Reading a nanobody interface on MutT, one change at a time

The target is 8-oxo-dGTP pyrophosphatase MutT from Microbacterium, a NUDIX-family enzyme, and the sequence shown may be only one domain of it. MutT enzymes are known for clearing oxidized guanine nucleotides before they can be built into DNA.

Target sequence: MKAAQLRESAYVIAFTADGSHVLLAPRDDGAGLEIPGGGRDARESIRDAALRETFEETGVTIAGELRKLLVHLDWFFDESDGRMYVSKQHFFIASLPPRTPVSDQSLLTETSSAGDHLNPNDADVIALAFQKRL

The binder is a nanobody, a single antibody domain that reaches its target mostly through three loops, CDR1, CDR2 and CDR3.

Starting binder sequence: QVQLVESGGGLVQAGGSLRLSCAASGSISNIIAEGWYRQAPGKQRELVATINSYGNTMYADSVKGRFTISRDNAKNTVYLQMNSLKPEDTAVYYCRHRIRRIRGSVNYWGQGTQVTVSS

The predicted pose of the binder on its target:
């Protein structure tokens, strides 16, 4: 019997200064966008993971404050290795300074429509982040 | 699965240059980023350089301007050109590939190659 494995991940919801756009990352399947983020490396703080993941997925370097929004717990079974995972997802809010370089301008998505291609939990998280961005 | 093979490490005098290579076996898809980490004895593993699927690069401050990461997609190989080497660059260097999975991402690591910079 295999024990469930803890996996920590970090996600950043970054808005333009006026809140009109939110930074998202492309999905591999071409079916839309997702909140930038992913699993932390074993010797990496959660904050450093959030910064690295955002850069790797979008080209954006978050220079300002990275504010904690919430932690979401989830679990899933991975058929490829036969293991249960407990996922601890840390969500952060950030603000993008003017003229922040982005790998692809299409990753800056209008905040009002960001939820159109996100799962319901991610859409809810962006809505909460927008409310708390100030 | 992906197997990563590093090469190009060795002993070099301060001020010298080395070029590390990381060849990936098999077909590679869904790459988010490729990078190089290093670990000196008694220290934590640290990011040295990373290149994302768009070609954007990020470097540790300690190597910026001296090291260059690059990728040759035809050869499934990522390189780290290390110039103006210093004794403080002495470490085991690890290649890392970050691959998109259904639930987040996974890292594949090479076995490491030793770089020793003598004064």
């Amino acid at each position: 019997m295999k024990a469930a494995q803890l996996r920590e991940s970090a996600y950043v919801i970054a808005f333009t200064a006026d809140g009109s756009h939110v930074l998202l990352a492309p999905r591999d399947d071409g079916a839309g966008l997702e909140i930038p983020g992913g699993g932390r490396d074993a010797r990496e703080s959660i904050r450093d993971a959030a910064l690295r993941e955002t850069f790797e997925e979008t080209g954006v370097t978050i220079a300002g404050e990275l504010r904690k929004l919430l932690v979401h717990l989830d679990w899933f079974f991975d058929e490829s290795d036969g293991r249960m995972y407990v996922s601890k997802q840390h969500f952060f809010i950030a603000s993008l300074p003017p003229r922040t370089p982005v790998s692809d301008q299409s990753l800056l998505t209008e905040t009002s429509s960001a939820g159109d291609h996100l799962n319901p939990n991610d859409a809810d998280v962006i809505a909460l982040a927008f409310q708390k961005r100030l | 699965q992906v197997q990563l093979v590093e090469s190009g490490g060795g002993l070099v005098q301060a001020g010298g240059s080395l070029r590390l290579s990381c060849a990936a076996s098999g077909s590679i898809s869904n790459i988010i980023a490729e990078g190089w980490y290093r670990q000196a004895p008694g220290k934590q593993r640290e990011l040295v350089a990373t290149i994302n699927s768009y070609g954007n690069t990020m470097y540790a401050d300690s190597v910026k301007g001296r090291f260059t990461i690059s990728r040759d997609n035809a050869k499934n190989t990522v390189y780290l050109q290390m110039n103006s080497l210093k004794p403080e660059d002495t470490a085991v260097y690890y290649c890392r590939h970050r691959i998109r999975r259904i639930r987040g991402s996974v890292n594949y690591w090479g076995q490491g190659t030793q770089v020793t910079v003598s004064s």

Residues are numbered sequentially along each chain. Everything here is computed, not measured: the structures are models, and each effect on binding is read from how a structure prediction model rates the interface.

In the starting model, the nanobody sits over a target helix carrying R52, E53, F55, E56 and E57. CDR1 residues I32 and A33 rest on E56. In CDR2, T50, N56 and M58 touch F55, N52 hydrogen-bonds to the backbone of F55, and Y54 reaches the target loop at S103 and D104. CDR3 brings positive charge: R96 pairs with E56, R98 with E53, E56 and E57, and R100 with D28. Each candidate below alters the best design so far, and a change is kept only if it improves the prediction.

Problem: R103 lies in CDR3, a loop rich in arginine. What does R103V do?

Solution: It is computed to be neutral, so the starting design remains the best so far. R103 has no steady contact with the target, and V103 only grazes target D28. With little at stake on either side of the swap, a flat result is unsurprising.

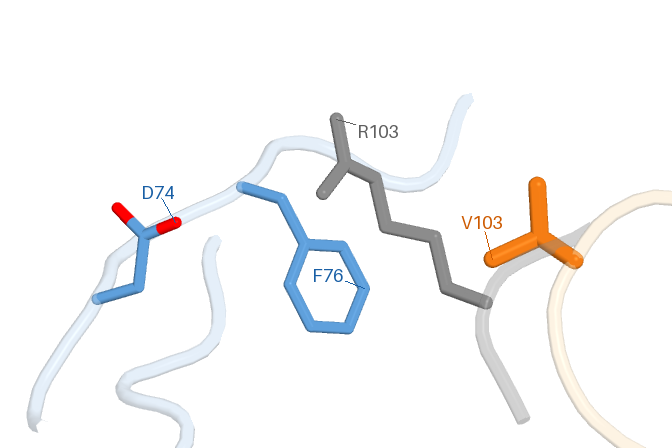
Close-up of R103V, with the old side chain in gray, the new one in orange, and target residues D74 and F76 in blue. Throughout, dashed lines are the polar contacts of just the one model drawn; a bond that most other predictions lack is treated as absent in the text.

Problem: Y54, in CDR2, is an aromatic residue at the target's S103–D104 loop. How does Y54E fare?

Solution: Y54E is predicted to diminish binding, and it is not kept. Y54 lies against target S103 and D104. With E54 the model finds no placement it trusts, so there are no new contacts to interpret. A likely factor is the loss of the aromatic surface.

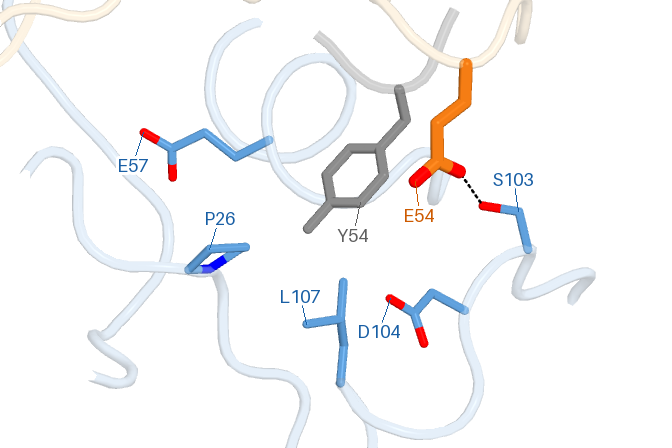
Close-up of Y54E, with target residues P26, E57, S103, D104 and L107.

Problem: N30 is in CDR1. Does trimming it to glycine, N30G, matter?

Solution: There is essentially no predicted effect, and the best design so far stands. Neither N30 nor G30 makes a steady contact with the target, which fits the unchanged result.

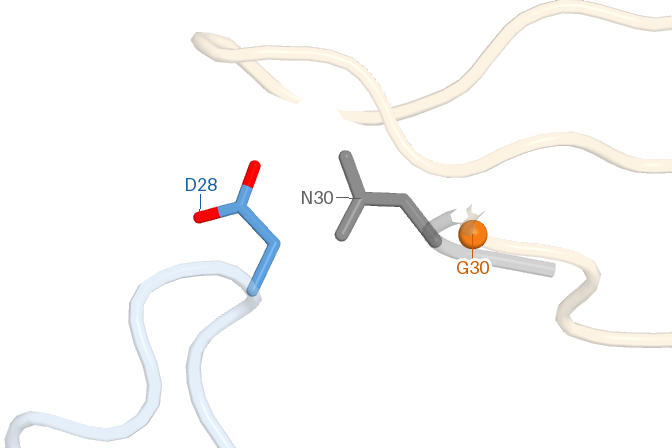
Close-up of N30G, with target residue D28.

Problem: T57 sits in CDR2, near the target's F55. Can a large aromatic side chain work here, as in T57W?

Solution: T57W is computed to be unfavorable, and the change is dropped. T57 makes only slight contact with F55, so little is lost by removing it. The model of W57 is not dependable enough to show what goes wrong; tryptophan's bulk may be hard to fit here, but the contacts cannot confirm that.

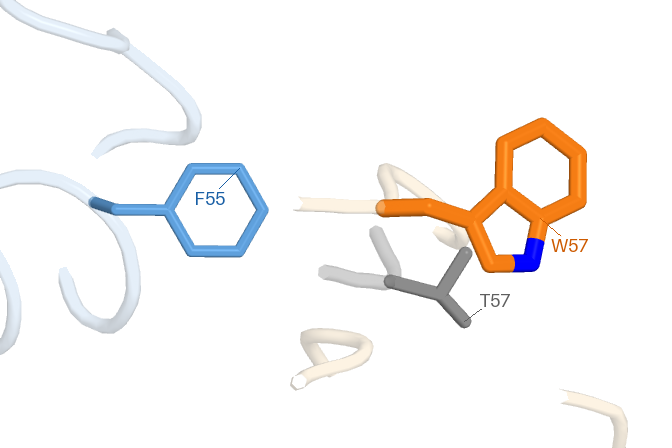
Close-up of T57W, with target residue F55.

Problem: N56, also in CDR2, is small and polar. What follows from N56W?

Solution: A predicted gain, and N56W joins the best design so far. N56 touches target F55 and G59 and hydrogen-bonds to S103. W56 gives up that hydrogen bond but keeps F55 and G59 and spreads across P101, V102 and S103. The broad, largely nonpolar ring system probably more than pays for the lost hydrogen bond.

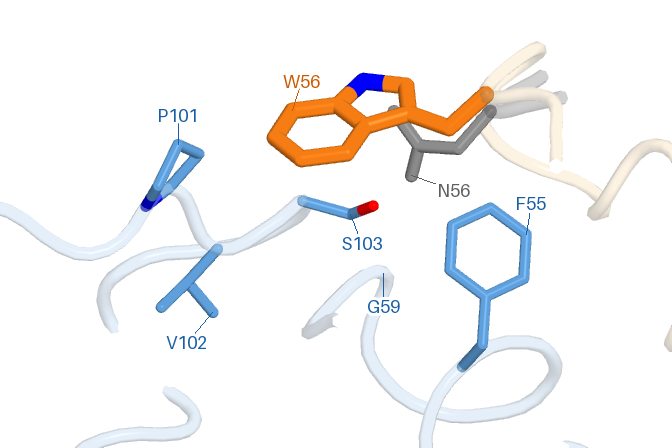
Close-up of N56W, with target residues F55, G59, P101, V102 and S103.

Problem: R101 is another CDR3 arginine. Does it matter if it becomes the other common positive residue, R101K?

Solution: Predicted binding hardly moves, and the best design so far is unchanged. Both R101 and K101 make only marginal contact with target D28. The charge is the same before and after, consistent with the level outcome.

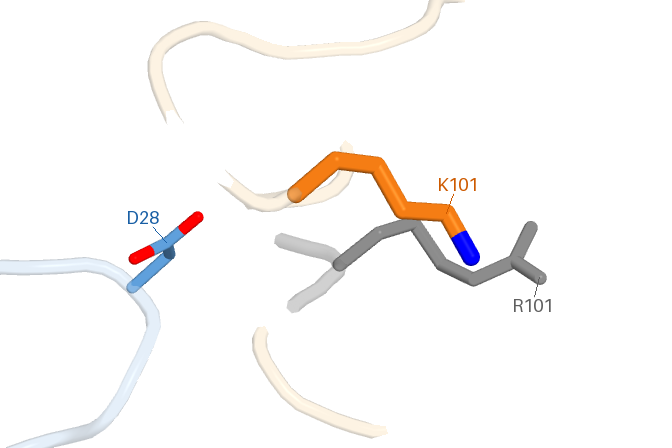
Close-up of R101K, with target residue D28.

Problem: M58, in CDR2, rests on the target helix. Would a flat aromatic do as well, as in M58W?

Solution: The two are computed to be about equal, so M58 stays. Methionine touches target R52 and F55, while W58 keeps only F55. Both are large and mostly nonpolar, which may be why the swap is tolerated.

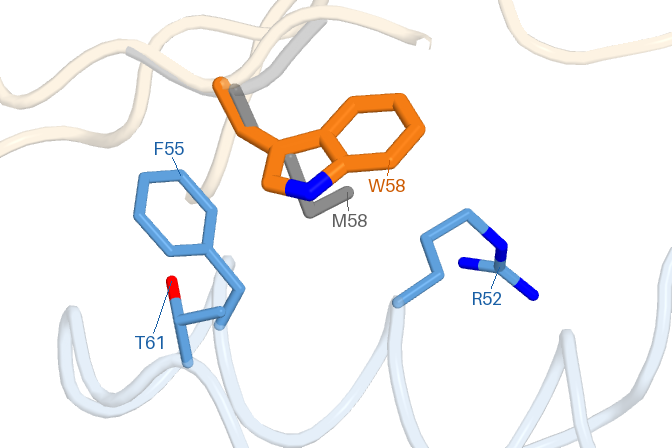
Close-up of M58W, with target residues R52, F55 and T61.

Problem: R98, in CDR3, faces three target acids but also sits near the positive R52. What if its side chain is removed, R98G?

Solution: R98G is predicted to diminish binding and is not carried forward. R98 forms salt bridges with target E53, E56 and E57. With glycine those are gone, the nanobody settles in a different pose, and G98 only brushes P120. Losing a charge that answers three acids plausibly outweighs any relief from moving away from R52.

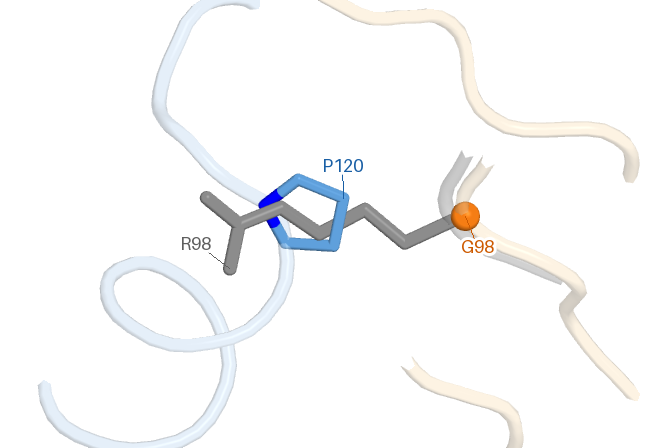
Close-up of R98G, with the old binder laid onto the new pose and target residue P120.

Problem: Back at M58, what does a negative charge do, in M58E?

Solution: The change is computed to be unfavorable, and methionine remains. E58 still touches target F55 and gains a hydrogen bond to T61, but contact with R52 is gone. W58 also lacked the R52 contact without a penalty, so the likelier problem is placing a charged group where a mostly nonpolar one sat.

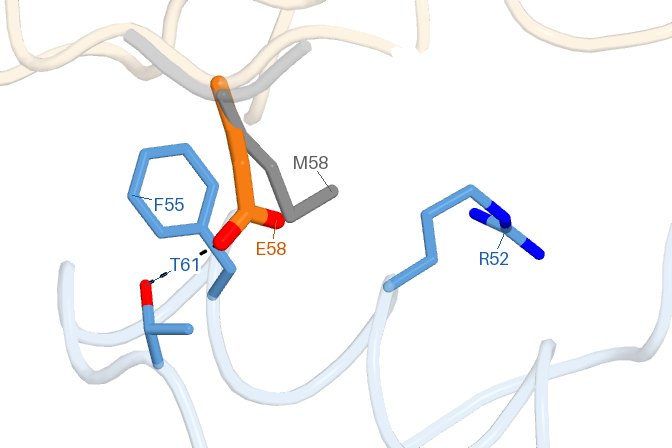
Close-up of M58E, with target residues R52, F55 and T61.

Problem: Y54 lies near the acidic D104 of the target. Does a positive charge suit the spot, as in Y54K?

Solution: No: Y54K brings a large predicted loss and is set aside. Tyrosine's contacts with target S103 and D104 are replaced by a model too uncertain to read. Since glutamate also does worse here, the sign of the charge is probably not the key; both changes remove the aromatic ring.

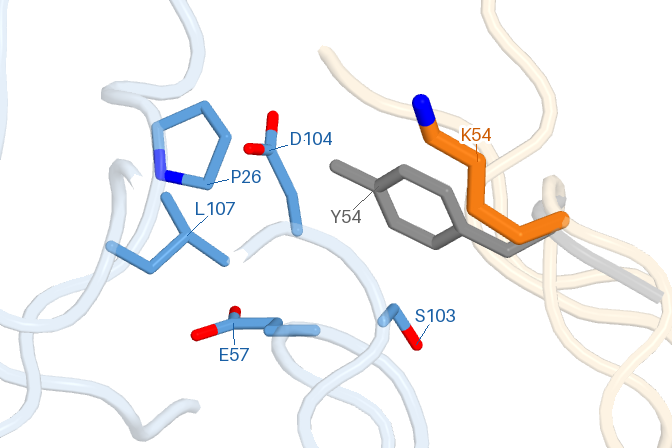
Close-up of Y54K, with target residues P26, E57, S103, D104 and L107.

Problem: W56 is now part of the best design so far. Can a much smaller nonpolar residue replace it, W56V?

Solution: Predicted binding falls sharply, so W56 stays. The tryptophan covers target F55, G59, P101, V102 and S103. No reliable arrangement emerges with V56. Valine is nonpolar too, so the shortfall is more likely one of size than of polarity.

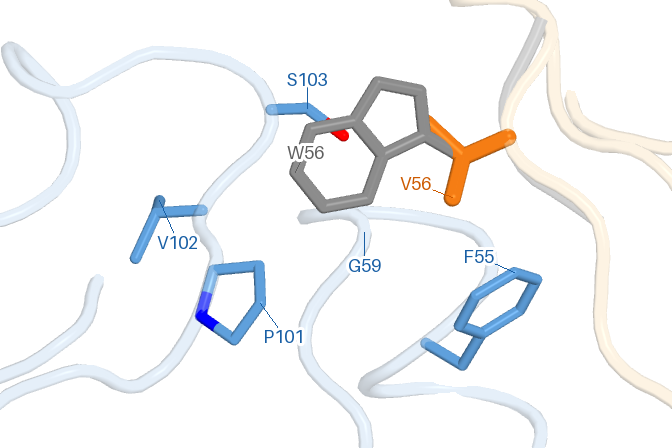
Close-up of W56V, with target residues F55, G59, P101, V102 and S103.

Problem: G104, in CDR3, has no side chain, and its backbone hydrogen-bonds to target D28. What does G104M change?

Solution: It is predicted to boost binding, and it becomes part of the best design so far. The backbone hydrogen bond to D28 is lost, but M104 reaches target R7, F76 and Y85. Nearby arginines shift as well: R98 now lies against E53, R100 pairs with E57, and R101 pairs with D78. A long nonpolar side chain where there was none is a plausible source of the gain, though the rearranged arginines may share in it.

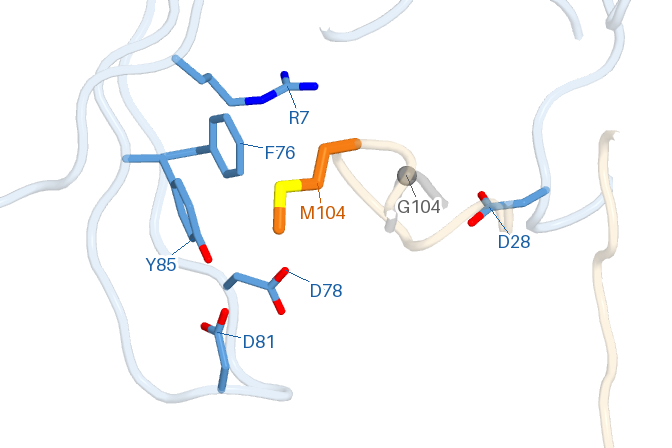
Close-up of G104M, with target residues R7, D28, F76, D78, D81 and Y85.

Problem: Leucine is larger than valine but smaller than tryptophan. Is W56L enough?

Solution: W56L is computed to be unfavorable, and tryptophan is retained. L56 holds on to target F55, G59 and S103 but loses P101 and V102, and R98 no longer lies against E53. Leucine's smaller surface probably explains the reduced reach.

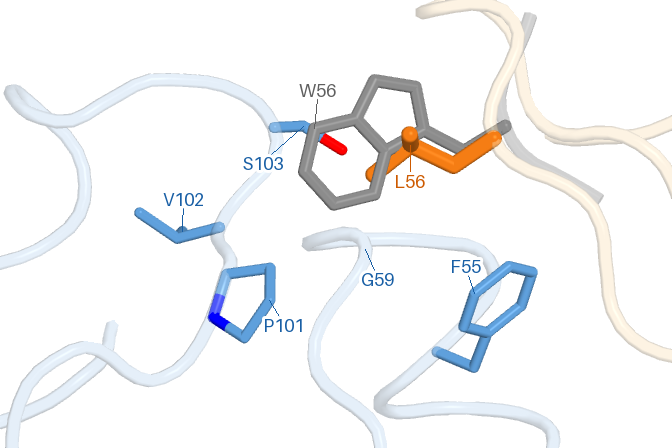
Close-up of W56L, with target residues F55, G59, P101, V102 and S103.

Problem: A negative charge at position 58 has been tried. What about a positive one, M58R?

Solution: Again a predicted loss, and M58 is kept. R58 touches target F55 and T61 but not R52. With either charge, position 58 does worse despite keeping F55, which suggests that charge itself is poorly suited here.

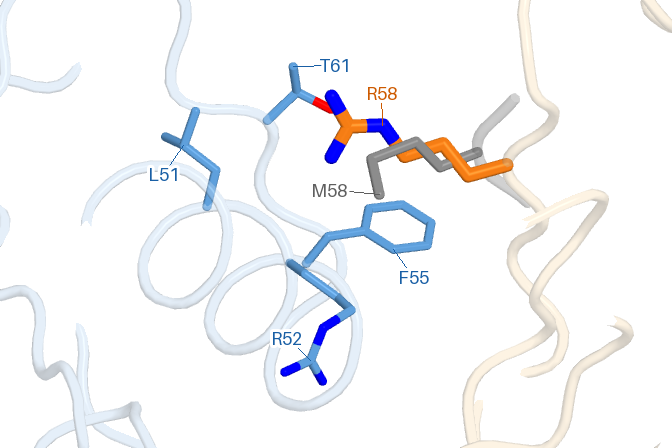
Close-up of M58R, with target residues L51, R52, F55 and T61.

Problem: Position 54 has been tested with charged residues. What happens with a larger aromatic, Y54W?

Solution: Y54W is predicted to boost binding, and it is carried forward. Y54 touches target S103 and D104; W54 keeps both and adds P26, E57, T58 and L107. Elsewhere, R100 gains a hydrogen bond to the backbone of P26, while R101 loses a salt bridge with D81. The wider aromatic surface is the likeliest benefit.

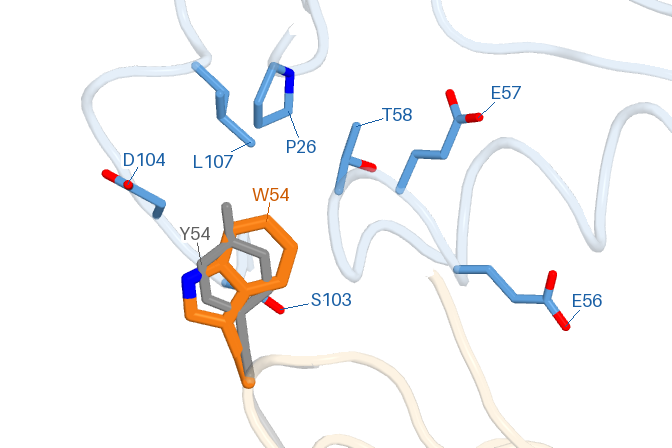
Close-up of Y54W, with target residues P26, E56, E57, T58, S103, D104 and L107.

Problem: R101 now forms a salt bridge with target D78 and a hydrogen bond to S80. What does R101G do?

Solution: It is computed to be favorable, and glycine takes the place of arginine in the best design so far. This is a surprise on contacts alone: G101 merely skims D28, both R101 interactions vanish, and R100 loses a salt bridge with target E34. Nothing in the contacts accounts for the gain.

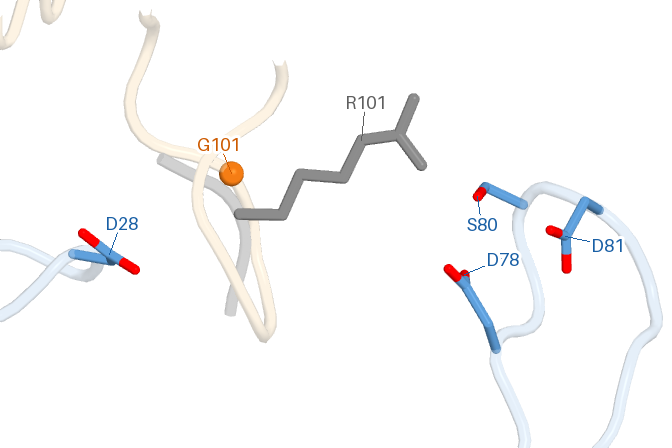
Close-up of R101G, with target residues D28, D78, S80 and D81.

The overall best design combines N56W, G104M, Y54W and R101G, and its predicted gain over the start is large.

Final binder sequence: QVQLVESGGGLVQAGGSLRLSCAASGSISNIIAEGWYRQAPGKQRELVATINSWGWTMYADSVKGRFTISRDNAKNTVYLQMNSLKPEDTAVYYCRHRIRGIRMSVNYWGQGTQVTVSS

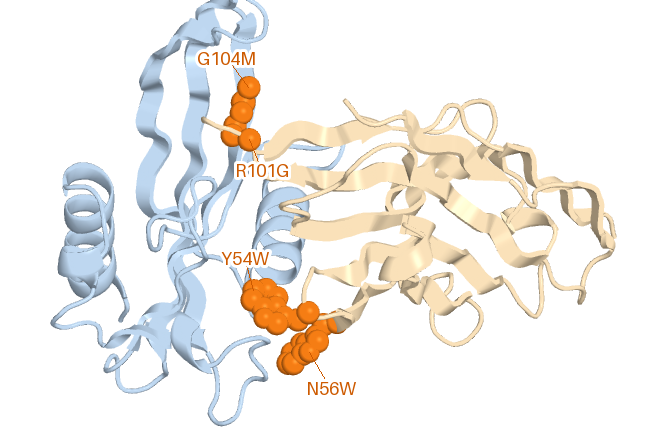
The whole final complex, with the target in pale blue, the binder in pale orange, and the side chains that differ from the start as orange spheres.

What does this target want from a binder? The predictions favor broad aromatics in CDR2 at positions 54 and 56. W54 lies against target E57, T58, S103, D104 and L107, while W56 covers F55, G59 and P101 through S103. Charged residues at 54 and smaller nonpolar ones at 56 do worse. Position 58 favors a large, mostly nonpolar side chain over F55: methionine and tryptophan are about equal, and either charge is unfavorable.

In CDR3, the target's acids favor well-placed positive charge. R98 answers E53, E56 and E57, and replacing it with glycine is costly. R96, paired with D41 and E56, and R100, paired with D28, look useful in the final model, but neither was tested by a change. More arginine is not automatically better: at 101, lysine is neutral in an earlier background and glycine is favorable in a later one, for reasons the contacts leave open. At 104, methionine over R7 and F76 is favored over glycine, though nearby arginines moved at the same time.

The predictions also advise against a tryptophan at 57, and suggest little to gain from N30G or R103V. The broader lesson is to match large nonpolar surface to F55 and the P101–L107 stretch, set positive charge opposite the acidic helix, and judge each salt bridge by its predicted effect, not by its presence alone.